The starting design was a 118-residue nanobody set against a largely helical face of a glutathione S-transferase from a flowering plant. Every structure and effect described here is a prediction, and nothing rests on measured binding.

Target: MATSDLKLLGTWACPYVNRAELALKVKSIEYEFIEDIPYQKSELLLKYNPVHKKIPVLIHGDRPVCESLIIVQYIDDAWATGPSILPSDPYDRALSRFWVAYIDDKWFPTMKQLETASGDEERATVVGKVLEGFALLEEAFVKCSKGKAFFGGDNVGYLDIALGCFLGWVKVAEIIGGGKLLDESKFPGLAGWAERFLSHDVAKDILPDAMKILEFFGKVQAARAAAAATTAAE

Starting nanobody: EVQLVESGGRLVRTGGSLRLSCAASGSSSRIGVMGWFRQAPGKEREVVALIVLANGDTWHADFVKGRFTISRDNAKNTVYLQMNSLKPEDTAVYYCAAFKGFFLFGYWGQGTQVTVSS

Backbone model:
């Protein structure tokens, strides 16, 4: 007997939506994917996430779960009999949550500053901060992996999902900026991890590569430009 | 600030060829990716081709593969779109675009009209 309806409202290129997709894949959970355009707030999005008005939204039996990492933890809790996503050890759980908070509150916002950096000097300063972040994440990988393939040990876990969904976007930043950020010579553990994670069955058919991300954003930018021109003409 | 100027759009016959140019001026050192987009009347604007300026890697939409080729001349700060085997459905305004940053705040040209007659 099928359980209640399970739907994921999102966009295939969004790294936060990808986090929910990977968690569902780890648990082998069937669901309906509902495509939403990131810069167009649909009636469905506003109905199920009126507070933040953001994707992803997991809709479980008409009850919404919002925020990507809350969704990942909800999936882990609600389907507890499948493979675990968060570590069972209380200290390892706390450590994983600490690094995930760092990624979302500091590391990724610093990555986003590359878009607004003005001139070569400011850009170099922001690149330096991004590289400091990768150095910290390299140390986190060594400590959390305990010599295993993933942050979660032998298996893809919470911290792997949280960070790994940004790897295509790191590559886009490298392409646009014309230089390496996740440099194997400086960050060998993290670079090796990135290769293994992207080729893993959980991730390889879900996470877009850099050229697919660029194509997606080209289409989004084209749609925004057309809408703005139409509004101005009216 | 970066300014993009397209040129080369004109009327051509079905089966003909045309080369579009996009000259970039201003602080072009911050541009890593450029591309061509098109918009036919009453249709959505769509991506035609993209090029990575640092290494020349390209992407072409399936509807133009084998017919259109994007290329660059970094010495002239110019990107080209070679359009071969033109069809009436290729009729559109063609826009040059440049990706500025991580979240794709882009620069756009004013567009150049390509018209393919039967």
């Amino acid at each position: 007997m099928a359980t209640s309806d399970l739907k994921l409202l999102g966009t295939w290129a969004c790294p936060y939506v990808n986090r929910a997709e990977l968690a569902l894949k780890v648990k082998s959970i069937e669901y309906e994917f509902i495509e939403d355009i990131p810069y167009q707030k649909s009636e469905l999005l506003l109905k199920y996430n009126p507070v933040h008005k953001k994707i992803p939204v997991l809709i479980h039996g008409d009850r919404p779960v919002c925020e990507s990492l809350i969704i990942v933890q909800y999936i882990d809790d609600a389907w507890a009999t499948g493979p675990s996503i968060l570590p069972s050890d209380p200290y390892d759980r706390a450590l994983s949550r600490f690094w995930v908070a760092y990624i979302d509150d500091k590391w990724f916002p610093t990555m986003k500053q590359l878009e607004t950096a003005s001139g070569d000097e400011e850009r170099a300063t922001v690149v330096g901060k991004v590289l400091e972040g990768f150095a910290l994440l390299e140390e986190a990988f060594v400590k959390c992996s305990k010599g295993k393939a993933f942050f979660g040990g032998d298996n893809v876990g919470y911290l792997d999902i949280a960070l790994g969904c940004f790897l295509g976007w790191v590559k886009v930043a490298e392409i646009i900026g014309g230089g390496k950020l996740l440099d194997e010579s400086k960050f060998p553990g993290l670079a090796g991890w990135a290769e293994r994670f992207l080729s893993h069955d959980v991730a390889k058919d879900i996470l877009p590569d850099a050229m697919k991300i660029l194509e997606f954003f080209g289409k989004v930018q084209a749609a925004r430009a057309a809408a703005a021109a139409t509004t101005a003409a009216e | 600030e970066v300014q993009l100027v397209e040129s080369g759009g004109r009327l051509v016959r079905t089966g003909g060829s045309l080369r579009l140019s996009c000259a970039a001026s201003g602080s072009s050192s911050r541009i890593g990716v450029m591309g061509w987009f098109r918009q036919a009347p009453g249709k959505e604007r769509e991506v035609v081709a993209l090029i990575v300026l640092a290494n020349g890697d390209t992407w072409h939409a399936d509807f133009v593969k084998g017919r259109f080729t994007i290329s660059r001349d970094n010495a002239k700060n110019t990107v080209y779109l070679q359009m071969n085997s033109l069809k009436p459905e290729d009729t559109a305004v063609y826009y040059c675009a440049a990706f500025k940053g991580f979240f794709l705040f882009g620069y756009w040209g004013q567009g150049t009209q390509v018209t393919v007659s039967s």

Residues are numbered sequentially along each chain, not by an antibody scheme. In the binder's CDR3, F102 and F103 lay against target F108 and W169, with F103 also reaching K112 and E115. Binder V33 and L50 met target L214, V52 met I175, and W59 lay on E215. The framework took part too, with F37, R45, V47 and W108 covering the target helix from G218 to A225.

## Mutant 1: F102I + L104D

The CDR3 pair F102I + L104D raised predicted affinity and was kept. Binder F102 had rested on target F108 and W169; isoleucine held on to W169, exchanged F108 for F217 and made a backbone hydrogen bond to E115. Position 104 only grazed target E115 and Q221 as either residue. A smaller, branched side chain may fit better among these aromatics, though neither edit was tested alone.

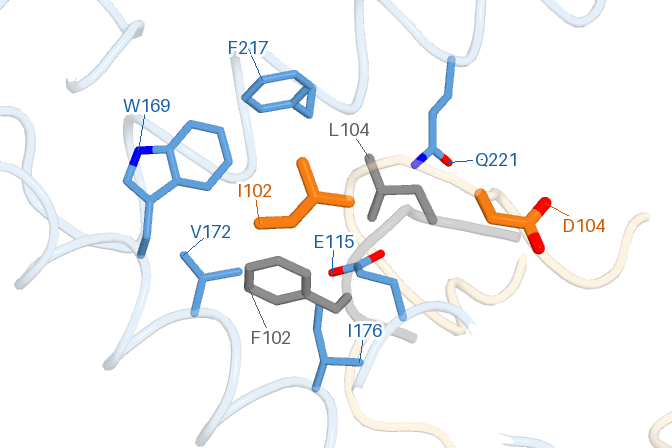
F102I + L104D near target E115, W169, F217 and Q221, with old side chains gray, new ones orange and target residues blue. In every panel, a dashed line is a polar contact in that particular model; the text counts only contacts that most of the models share.

## Mutant 2: R30F

With R30F in CDR1, predicted affinity rose again, and the edit was carried forward. Arginine had scarcely reached target G177 and G178, whereas phenylalanine lay against both and against I176. Glycines leave the backbone exposed, and beside an isoleucine that probably suits a flat ring better than a flexible, charged chain.

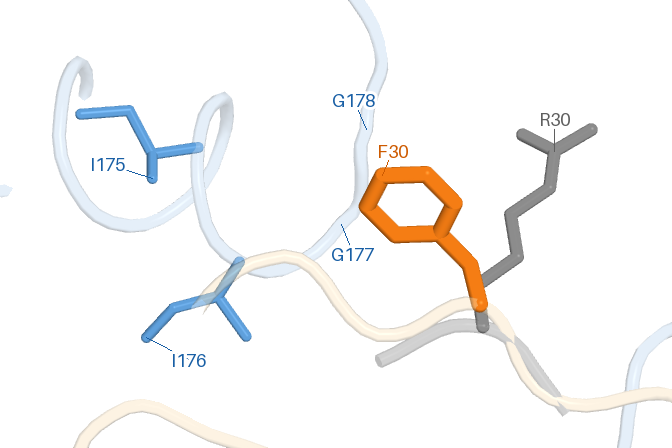
R30F beside target I175, I176, G177 and G178.

## Mutant 3: V33R + F103S

V33R + F103S gave far lower predicted affinity than the best design so far. V33 in CDR1 had touched target L214, and F103 in CDR3 had covered E115, W169 and F217. The mutant could not be placed reliably, so its contacts are unknown. A charge facing leucine or the loss of the ring could each have done harm.

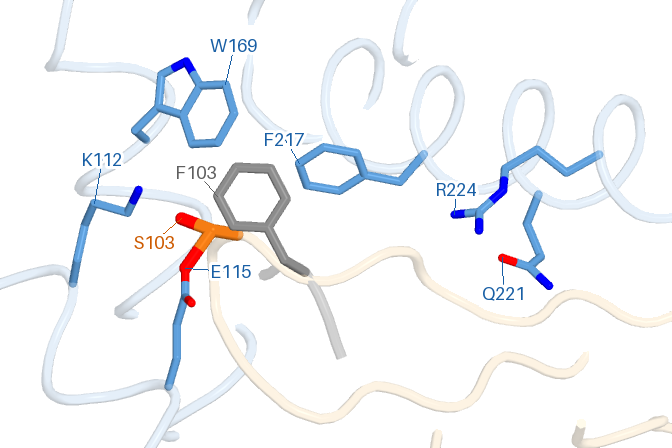
F103S with target K112, E115, W169 and F217.

## Mutant 4: F99M + D104R

Predicted affinity hardly moved with F99M + D104R, both in CDR3, and the pair was not kept. Methionine preserved phenylalanine's contacts with target I176 and L214 but lost F217, while position 104 stayed peripheral despite the reversed charge. Elsewhere, binder W59 gained target K219, F105 made a backbone hydrogen bond to Q221, and W108 lost A225. These changes may have cancelled out.

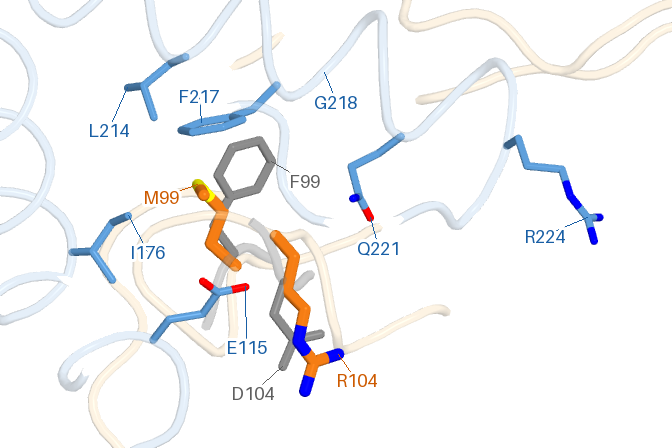
F99M + D104R among target E115, I176, L214, F217 and Q221.

## Mutant 5: F30S + F103G

F30S + F103G sharply lowered predicted affinity. Serine only brushed target I176, where the ring had covered I176 through G178. Glycine at 103 lost target W169 and barely reached E115 and F217, and binder F99 also came off F217. Stripping two nonpolar contacts is the likely cause, though this mutant cannot apportion the cost.

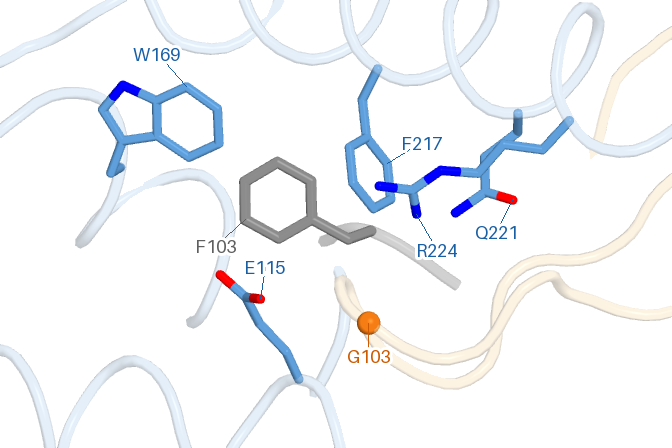
F103G facing target E115, W169 and F217.

## Mutant 6: I102L + F105W

The CDR3 edits I102L + F105W led to lower predicted affinity. Leucine stayed on target W169 but traded F217 for V172. Binder F105 had leaned on target Q221, and tryptophan found no stable partner. Both edits preserve hydrophobic character, which suggests that shape matters at one or both sites.

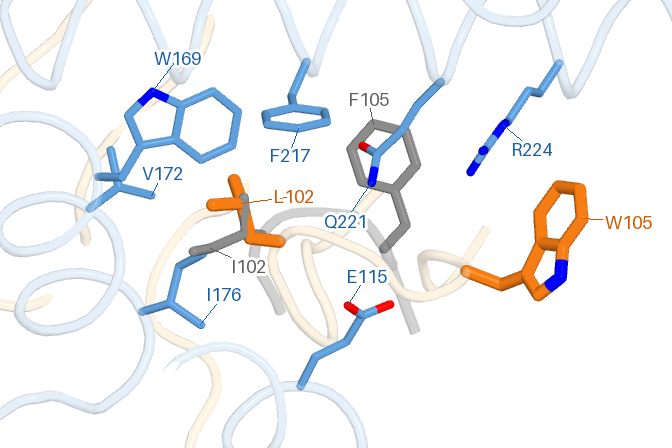
I102L + F105W near target W169, V172, F217 and Q221.

## Mutant 7: F30S

On its own, F30S left predicted affinity far lower. Serine again gave up the target's I176 to G178 patch, apart from a glancing touch on I176, and binder F99 lost I176. This edit was therefore enough for a large drop, presumably because serine is too small and polar to cover that surface. The separate cost of F103G remains unknown.

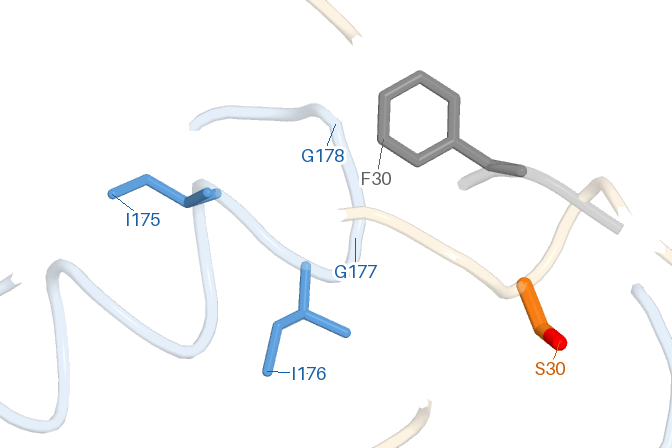
F30S next to target I175 through G178.

## Mutant 8: F30H

Predicted affinity fell with F30H. Histidine lay against target R123 instead of I176, G177 and G178, and binder W108 lost target A225. The penalty was milder than for serine, consistent with a polar ring retaining some useful contact without replacing phenylalanine on the nonpolar patch.

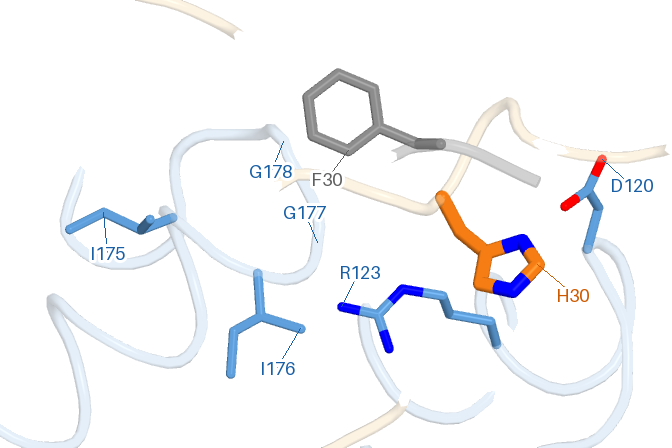
F30H with target D120, R123 and I175 through G178.

## Mutant 9: G32L

G32L in CDR1 left predicted affinity about the same and was not adopted. Glycine had barely reached target I175 and I176; leucine settled on I176, and the pose shifted. Binder V33 and V52 also gained I176 and F37 gained Q221, but F30 left its patch. One set of contacts seems to have replaced another of similar worth.

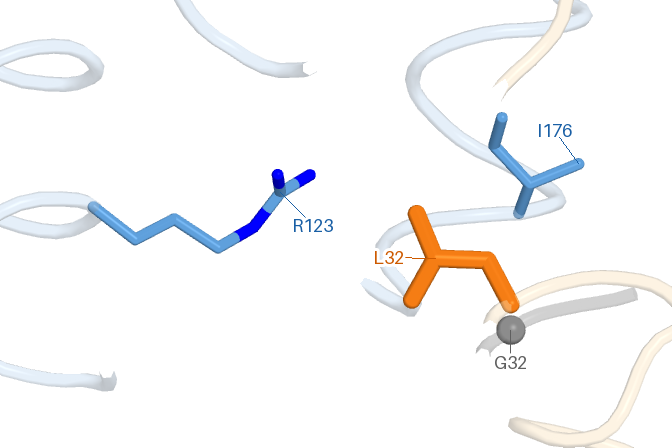
G32L near target R123 and I176.

## Mutant 10: S28G + F99R

After S28G + F99R, predicted affinity was far lower, and no reliable pose emerged. S28 in CDR1 had made no lasting contact, whereas F99 had sat among target I176, L214 and F217. A charge in that hydrophobic cluster is the likelier culprit, since methionine had been tolerated there, but added loop flexibility from glycine cannot be excluded.

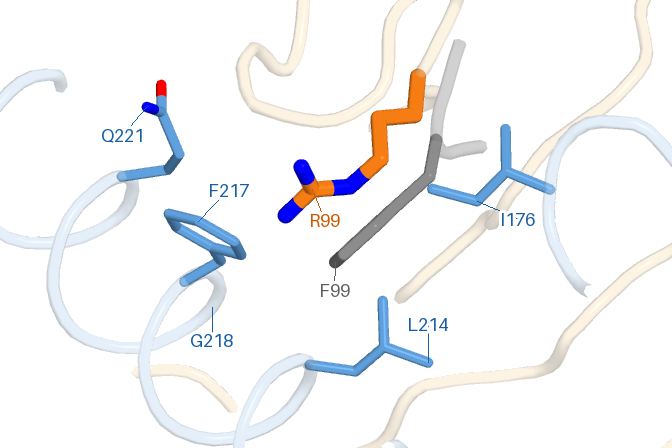
F99R among target I176, L214 and F217.

## Mutant 11: T58W + F105Y

T58W + F105Y made little difference to predicted affinity and was set aside. In CDR2, position 58 only grazed target M211, even as tryptophan. Position 105 moved from target Q221 to R224. As the pose shifted, binder F30 traded target G177 and G178 for R123, F37 traded G218 for Q221, and V33 gained I176, apparently an even exchange.

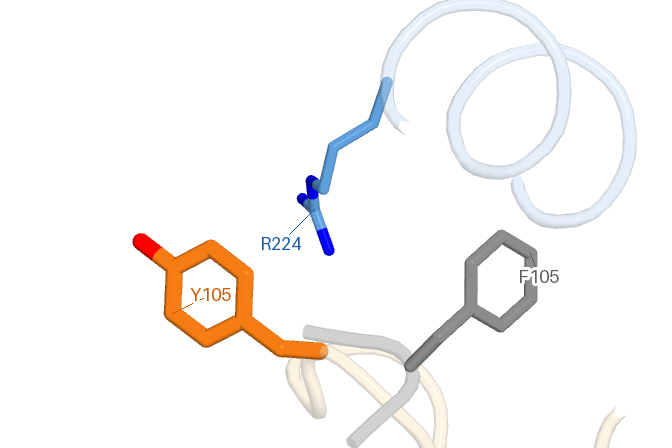
F105Y beside target R224.

## Mutant 12: S28T + G32K

The CDR1 pair S28T + G32K gave higher predicted affinity and became the best design so far. Position 28 still had no steady partner. Glycine 32 had skimmed target I175 and I176, while lysine sat near target R123, a like charge, so the local contacts do not explain the gain. It may have come from the shifted pose, in which binder F37 and F99 gained target Q221 and V52 gained I176, although F30 left I176 through G178.

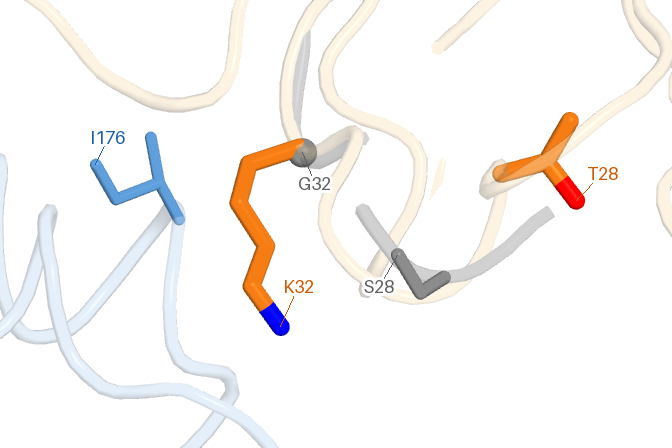
S28T + G32K with target I176.

## Mutant 13: F30E + A54Q

Predicted affinity was essentially unchanged by F30E + A54Q, and neither edit was kept. Binder F30 had by now moved onto target S118, to which glutamate made a hydrogen bond. In CDR2, glutamine 54 reached target G178, which alanine had only brushed. The ring at 30 probably mattered less once it had left the nonpolar patch, though compensation by A54Q is possible.

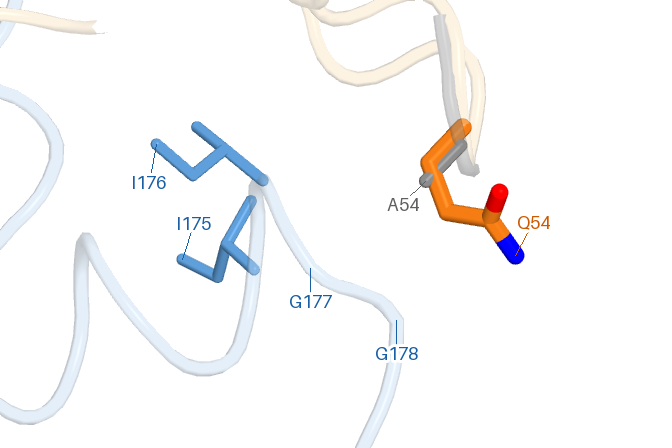
A54Q alongside target I175 through G178.

## Mutant 14: W59R

W59R in CDR2 brought a large fall in predicted affinity. Tryptophan had lain against target E215; arginine formed a salt bridge with it and touched M211, but also came close to the positive K212. The pose shifted, so that binder F37 lost target Q221, R45 lost A225 and V52 lost I176, while K32, V33 and L50 gained contacts. The salt bridge apparently could not make up for the broad ring and the nearby repulsion.

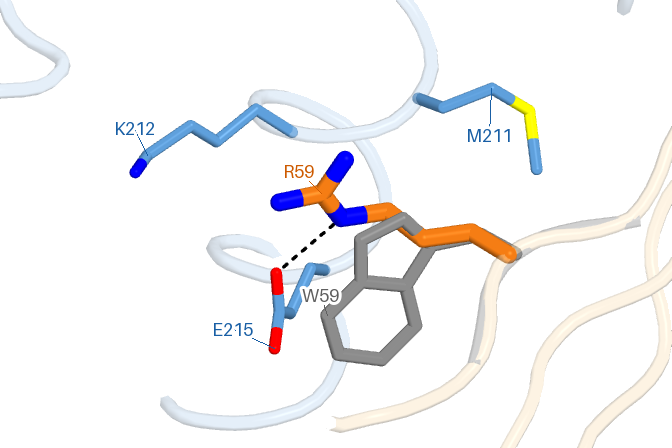
W59R by target M211, K212 and E215.

## The final design

The best design overall was mutant 12, carrying S28T + R30F + G32K + F102I + L104D. Its predicted affinity was far higher than that of the start, and its interface was modelled with confidence.

Final nanobody: EVQLVESGGRLVRTGGSLRLSCAASGSTSFIKVMGWFRQAPGKEREVVALIVLANGDTWHADFVKGRFTISRDNAKNTVYLQMNSLKPEDTAVYYCAAFKGIFDFGYWGQGTQVTVSS

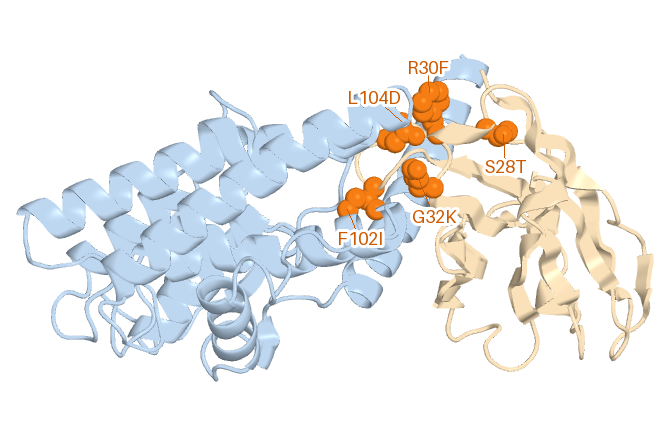
The final complex, with the target pale blue, the binder pale orange and side chains that differ from the start as orange spheres.

The predictions favor a hydrophobic CDR3 against target F108, W169 and F217: a nonpolar residue at binder 99, isoleucine at 102 and phenylalanine at 103, the last two also bonding to target E115 through backbone hydrogen bonds. These preferences come from paired edits. Single edits support tryptophan at binder 59, over target E215, and phenylalanine at 30 while it faces target I176 through G178. Framework F37, R45, V47 and W108 cover the target's G218 to A225 helix but were never varied.

Binder positions 32, 54, 58 and 104 appear more permissive, with lysine at 32 favored in company with T28. The predictions argue against shrinking engaged aromatics to serine or glycine, and against arginine in place of the packed residues at binder 33, 59 or 99, even where it can form a salt bridge.